A site that mixes charged, aromatic and aliphatic side chains poses a double problem: a binder must cover the nonpolar surface while compensating polar groups for the water they lose. Here that problem was set by a transcriptional regulator from Planctomycetota, possibly a single domain of it, and the binder was a nanobody. All structures and binding effects came from computation rather than measurement.

Target sequence: MLPVVELVRTLRLQAMIRGYRFVTKIWVSVGRETGMPVDQYRHALSMELSGELFENCQIDCVEDDGAEIKLDRMEGILVLPKCSS

Starting nanobody: QVQLVETGGGLVQAGGSLRLSCAASGRLSSDTPRAWFRQAPGTEREFVALITSSGLTIYADSVKGRFVISRDNDKNMAYLQMNSLKSEDTAIYYCGAPRDGVFSISDNPENYAYWGQGTQVTVSS

Modelled complex:
Amino acid sequence: MLPVVELVRTLRLQAMIRGYRFVTKIWVSVGRETGMPVDQYRHALSMELSGELFENCQIDCVEDDGAEIKLDRMEGILVLPKCSS
Amino acid sequence: QVQLVETGGGLVQAGGSLRLSCAASGRLSSDTPRAWFRQAPGTEREFVALITSSGLTIYADSVKGRFVISRDNDKNMAYLQMNSLKSEDTAIYYCGAPRDGVFSISDNPENYAYWGQGTQVTVSS
Repeated sequence: MLPVVELVRTLRLQAMIRGYRFVTKIWVSVGRETGMPVDQYRHALSMELSGELFENCQIDCVEDDGAEIKLDRMEGILVLPKCSS
Repeated sequence: QVQLVETGGGLVQAGGSLRLSCAASGRLSSDTPRAWFRQAPGTEREFVALITSSGLTIYADSVKGRFVISRDNDKNMAYLQMNSLKSEDTAIYYCGAPRDGVFSISDNPENYAYWGQGTQVTVSS
């Protein structure tokens, strides 16, 4: 029921751990046995991804044969803490 | 092994334009991010531009508005269009990519596993 909210929490945590300034693409698999249409999940996810971190995030959702929704891969741009050029 | 090959460098007058190409050989997926760096003698490699798997672009302030990075995924190519060239753009230009399957990219050259041999760009006044 709440896999979108949980996935977004996971994305924010992973982005923080990895030091991403922007998350630029995510790859998600939606298990057929969940009963969730892939396009519907992608749309719901796009509405939950907010803020500068996800401003230009492409969402690649595909269906698989499983019973889960999984974050398969994540792309981001790192921010290195530097005071000057 | 993966190799990146830069082409298109040369001598050009200030104010001129030049287009660099970066071809990938070996097993590097066409959606792997690409970046351009440059290095003048006695300096560290300096970030120029990057393009993500989704086509998002980021530029160094020194080239923003003058340079355009692009890619052609069907040909596994990246390009750098350089306009309004200045003498301070003189450098060896390198194309970089992270290890295949790694999608953390940055303005830090340590983030990139594969590099070409570089192509010289010389801007005369």

Residues were numbered sequentially along each chain, not by an antibody scheme. Every substitution was made in the binder, and each variant was built on and compared with the reference, the best design up to that point. The first reference was the starting nanobody, which could not be placed reliably on the target.

## Variant 1: L50M/I105Y

The predicted effect of L50M/I105Y on binding was detrimental. A more flexible side chain in CDR2 and a larger, aromatic one in CDR3 left the binding mode as uncertain as before, so no contact could explain the decline.

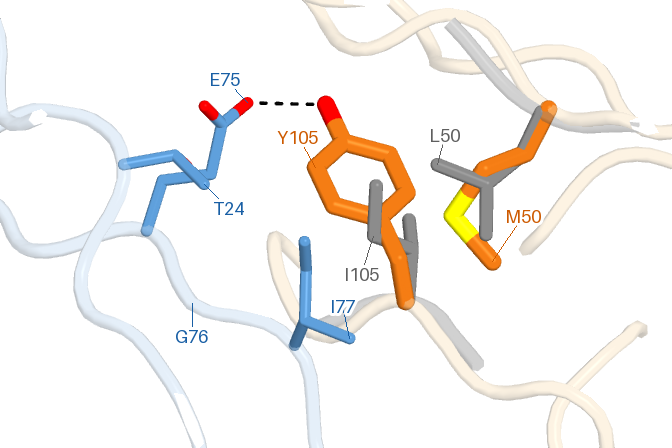
L50M/I105Y near target Thr24, Glu75, Gly76 and Ile77, with old side chains in gray, new ones in orange and target residues in blue. These views use one predicted model apiece and draw its polar contacts as dashes; the description keeps to bonds found in a majority of the models.

## Variant 2: T52A/S54L

T52A/S54L yielded a looser predicted binder. Both substitutions replaced CDR2 hydroxyl groups with nonpolar side chains, but the placement remained unresolved and offered no structural explanation.

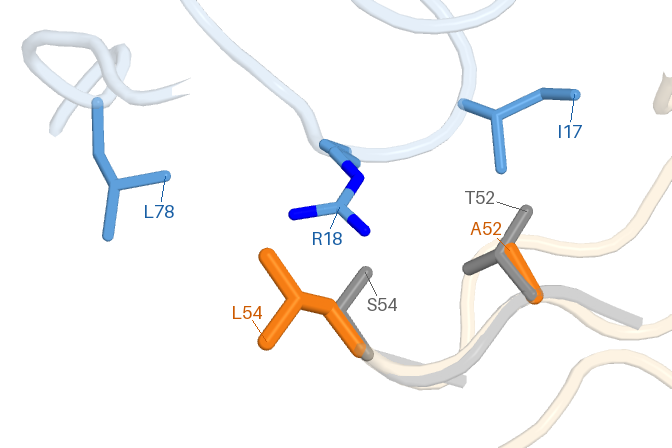
T52A/S54L near target Ile17, Arg18 and Leu78, with the old binder laid onto the new pose.

## Variant 3: S54T

Against the target, S54T was predicted to perform far better than the reference, which it replaced. A defined complex emerged, with Thr54 of CDR2 resting against the target's strand residues Lys25 and Gln58. Threonine keeps the hydroxyl of serine and adds a methyl group, which plausibly fitted against the aliphatic parts of these polar side chains.

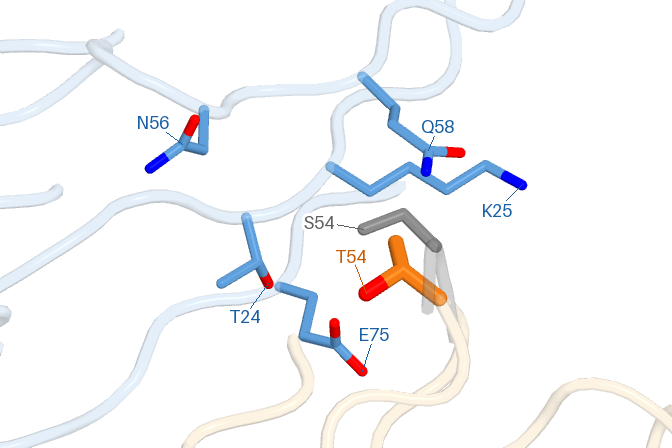
S54T with target Thr24, Lys25, Asn56, Gln58 and Glu75.

## Variant 4: P33S

The computed effect of P33S was strongly detrimental. Pro33 in CDR1 had only grazed target Glu75, yet with serine the model no longer settled on a binding mode. So slight a contact suggested that proline mattered chiefly by constraining the binder's backbone.

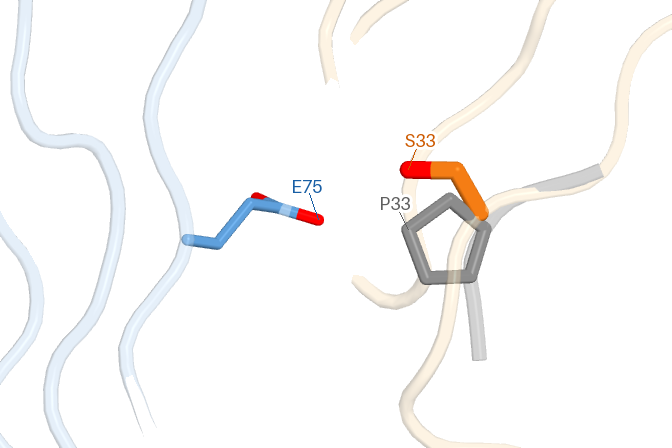
P33S near target Glu75, with the variant laid onto the earlier design's pose.

## Variant 5: S29D

S29D gave a binder expected to hold the target more loosely. In CDR1, the hydrogen bond from Ser29 to target Arg73 became a salt bridge. That arginine was already paired with binder Asp100, so another carboxylate may not have repaid the cost of its desolvation.

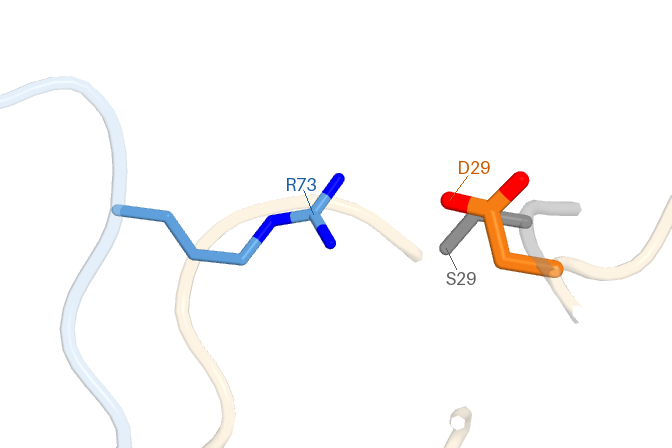
S29D with target Arg73.

## Variant 6: V102Y

The V102Y variant outperformed the reference in prediction and was carried forward. Val102 in CDR3 had contacted only target Arg18, whereas tyrosine also reached Gln14, Leu71 and Met74, probably filling the space between helix and strand more completely. Binder Phe103 gained a backbone hydrogen bond to target Tyr20, Ser104 moved from Tyr20 to target Leu78, and Pro33 closed on target Glu75. The salt bridge from binder Asp100 to Arg73 was lost.

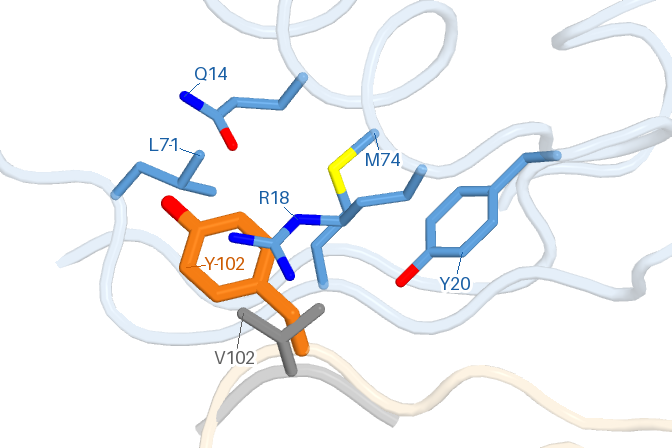
V102Y with target Gln14, Arg18, Tyr20, Leu71 and Met74.

## Variant 7: S53T/D107A

The modelled effect of S53T/D107A was unfavorable. In CDR2, Thr53 preserved serine's contact with target Trp27 and its hydrogen bonds to Glu75, and additionally touched Lys25. In CDR3, Ala107 met target Pro81, where aspartate had lacked a steady partner. Binder Pro33 lost its packing against Glu75, but the contacts did not clearly implicate either substitution.

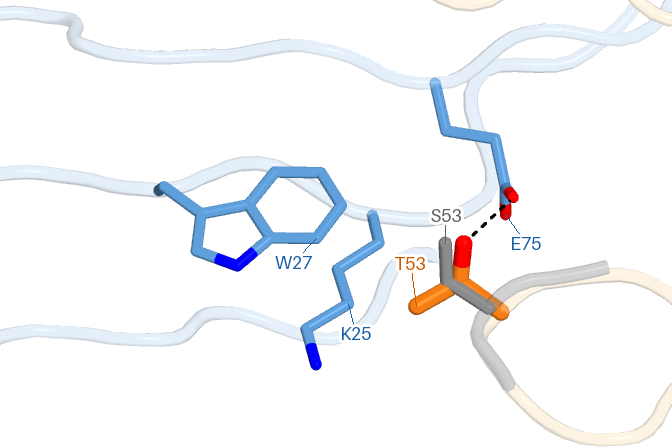
The S53T substitution with target Lys25, Trp27 and Glu75.

## Variant 8: L56G

Applied to the reference, L56G weakened predicted binding. Leu56 in CDR2 had brushed target Ile77, and glycine made no lasting contact. Although binder Ile105 now lay against Ile77 and Asp100 regained target Arg73, added loop flexibility may have outweighed both gains.

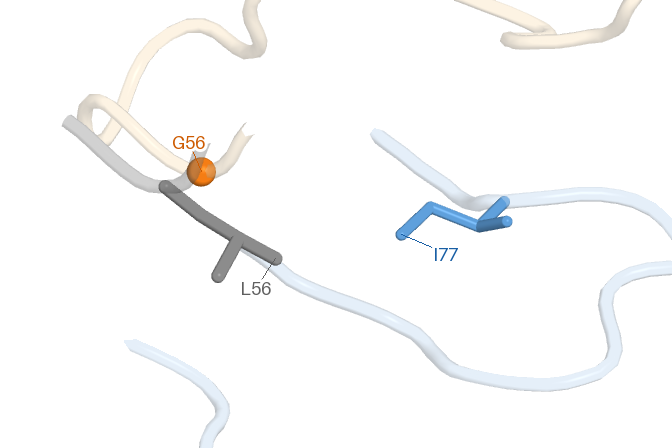
L56G with target Ile77.

## Variant 9: G101P/F103Y

G101P/F103Y was computed to perform better than the reference and succeeded it. Both CDR3 positions kept their main-chain pairing with the target strand, 101 with Met74 and 103 with Met74 and Gly76. Pro101 added a contact with target Arg73 and may have stiffened the loop. Tyr103, like phenylalanine, lay against target Trp27, Arg73 and Glu75, but exchanged the backbone hydrogen bond to Tyr20 for a hydrogen bond to Arg73. Binder Ser104 returned from Leu78 to Tyr20. The contributions of the two substitutions could not be separated.

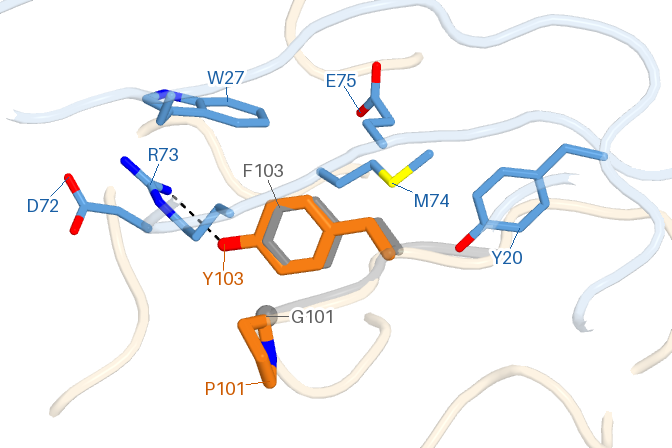
G101P/F103Y with target Tyr20, Trp27, Arg73, Met74 and Glu75.

## Variant 10: Y102F/Y103Q

Y102F/Y103Q had a detrimental effect on predicted binding. Phe102 retained the tyrosine's contacts with target Gln14, Arg18 and Met74. Gln103 still hydrogen-bonded to target Arg73 but no longer reached Trp27. Binder Asp31 also lost its bond to Trp27, while Ser29 and Pro101 disengaged from Arg73. Removal of the ring at 103 was the likelier cause, although it was not tested alone.

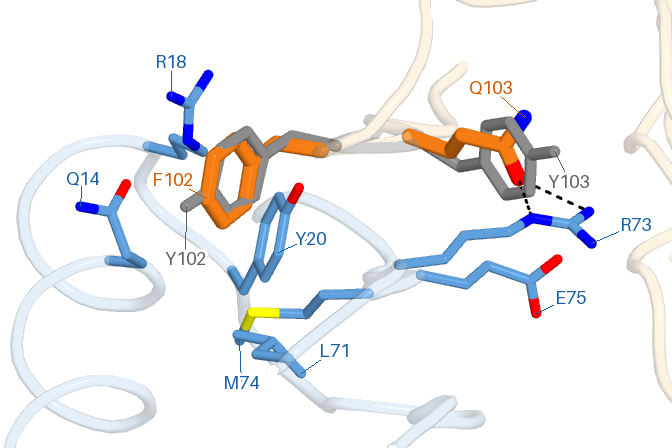
Y102F/Y103Q with target Gln14, Arg18, Arg73, Met74 and Glu75.

## Variant 11: S53P

S53P produced a much looser binder in the model, without a dependable binding mode. Ser53 had touched target Trp27 and bonded to Glu75 through both backbone and side chain. Proline has neither an amide hydrogen nor a hydroxyl, so it presumably could not sustain that arrangement.

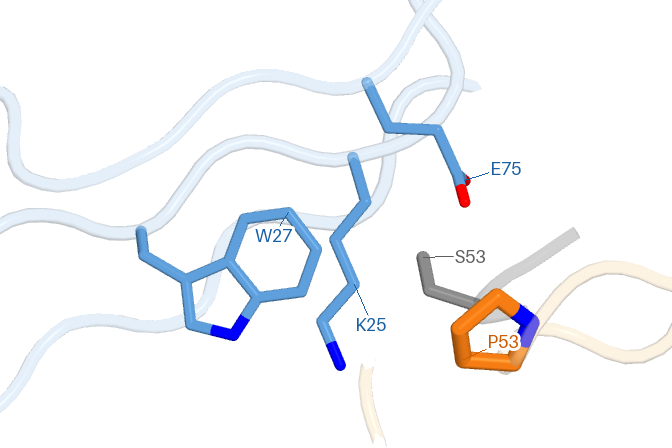
S53P with target Lys25, Trp27 and Glu75.

## Variant 12: P33R

The P33R variant was predicted to perform far worse than the reference. The binder adopted a different pose, trading proline's marginal contact with target Glu75 for a salt bridge to target Asp72, a hydrogen bond to target Ser29 and a close approach to the like-charged Lys70. As with serine, losing proline's constraint may have undermined the original fit.

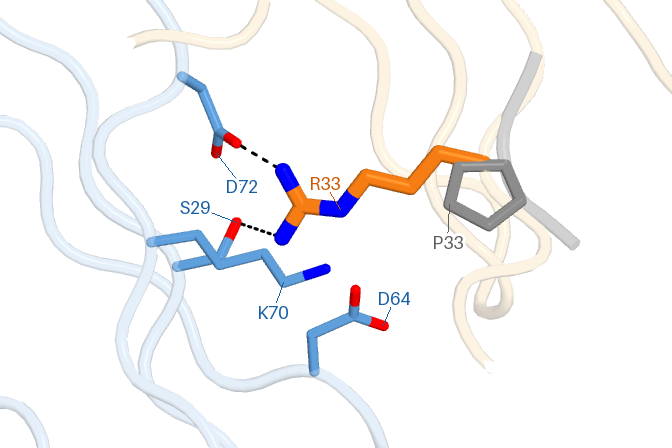
P33R with target Ser29, Asp64, Lys70 and Asp72, the old binder laid onto the new pose.

## Variant 13: D107L

The effect of D107L on computed binding was adverse. Asp107 by then lay against target Leu80 and Pro81, whereas leucine only skimmed Leu80. Binder Ile58 lost Leu80 and Ser29 lost Arg73, although Asp100 regained that arginine and Ile105 met target Gly76. Greater hydrophobicity apparently did not bring a closer fit to this target loop.

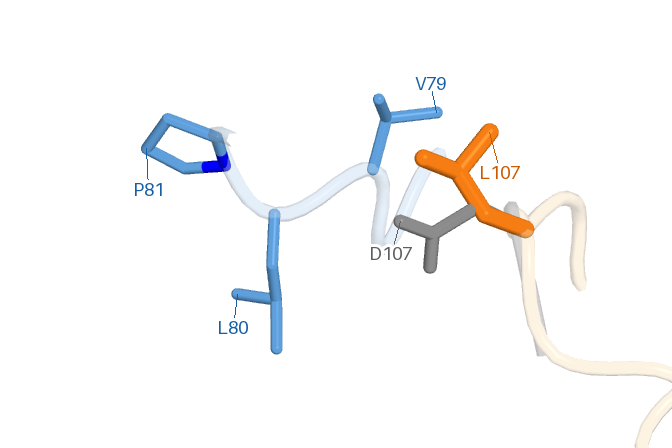
D107L with target Val79, Leu80 and Pro81.

## Variant 14: S53T

S53T, applied alone, lowered predicted affinity. Threonine kept serine's interactions with target Trp27 and Glu75 and packed additionally against the glutamate. However, binder Asp31 lost its hydrogen bond to Trp27 and Pro101 parted from target Arg73, suggesting that even a methyl group disturbed the surrounding fit.

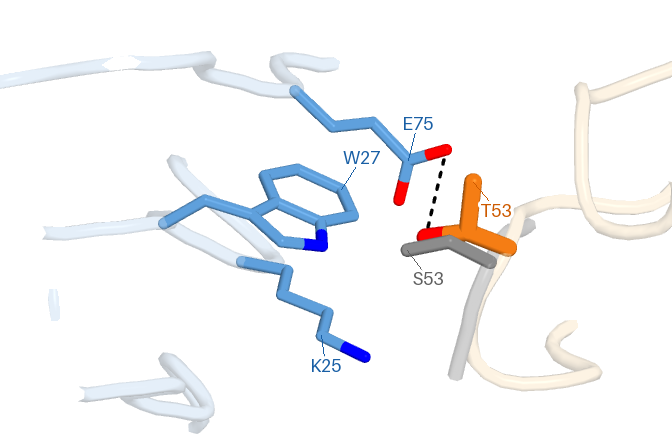
S53T with target Lys25, Trp27 and Glu75.

## Variant 15: T54S/Y102R

T54S/Y102R fell far below the reference in prediction, and its placement became uncertain. It removed the threonine lying against target Lys25 and Gln58 and the ring contacting Gln14, Arg18 and Met74. Serine at 54 had accompanied an unresolved complex before, and arginine at 102 might have been repelled by Arg18, so either could have contributed.

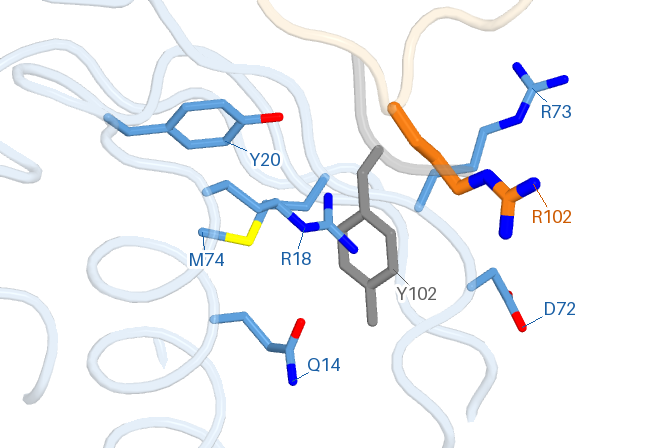
The Y102R substitution with target Gln14, Arg18, Tyr20, Arg73 and Met74.

## Variant 16: S53Y

The predicted effect of S53Y was severely detrimental, and no reliable complex remained. Tyrosine was probably too bulky for the space beside target Trp27, with its hydroxyl too far from the backbone to reproduce serine's bond to Glu75.

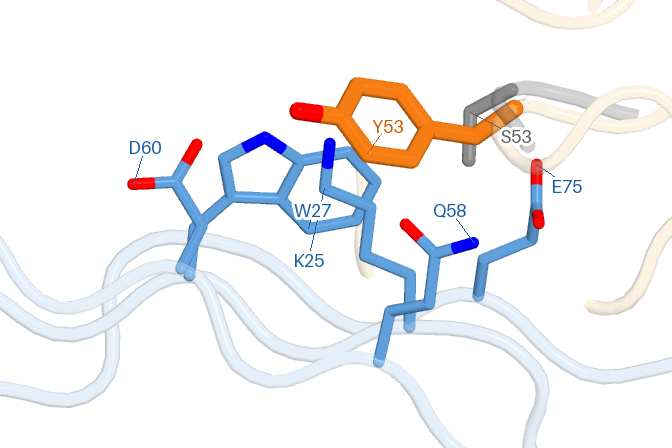
S53Y near target Lys25, Trp27, Gln58, Asp60 and Glu75, with the variant laid onto the earlier design's pose.

## Requirements of the site

The best design overall was variant 9, carrying S54T/G101P/V102Y/F103Y. It was predicted to bind far better than the starting nanobody, through a confidently modelled interface.

Final sequence: QVQLVETGGGLVQAGGSLRLSCAASGRLSSDTPRAWFRQAPGTEREFVALITSTGLTIYADSVKGRFVISRDNDKNMAYLQMNSLKSEDTAIYYCGAPRDPYYSISDNPENYAYWGQGTQVTVSS

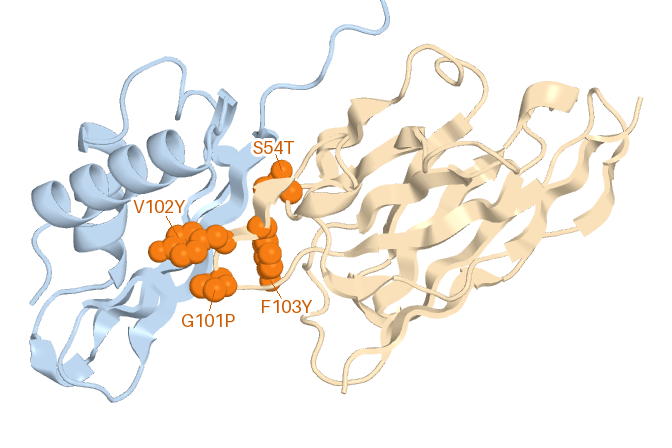
The final complex, with the target in pale blue, the binder in pale orange and side chains differing from the start as orange spheres.

The predictions favored a CDR3 that paired its backbone, through Pro101, Tyr103 and Ile105, with target Met74, Gly76 and Leu78. Aromatic side chains suited both faces of this pairing: tyrosine at 102 toward target Gln14, Arg18 and Met74, and at 103 toward Trp27, Arg73 and Glu75. CDR2 called for small hydroxyl residues, serine at 53 to bond with target Glu75 and threonine at 54 to meet Lys25 and Gln58. Binder Ser29 and Asp31 supplied polar partners for target Arg73, while Thr52 and Ile58 covered target Ile77.

The predictions also favored retaining binder Pro33, Leu56 and Asp107 despite their modest contacts. They disfavored bulk or proline at 53, an additional acid at 29, and the combinations that removed a ring from 102 or 103. A new salt bridge or a more hydrophobic side chain was not in itself enough to improve modelled binding.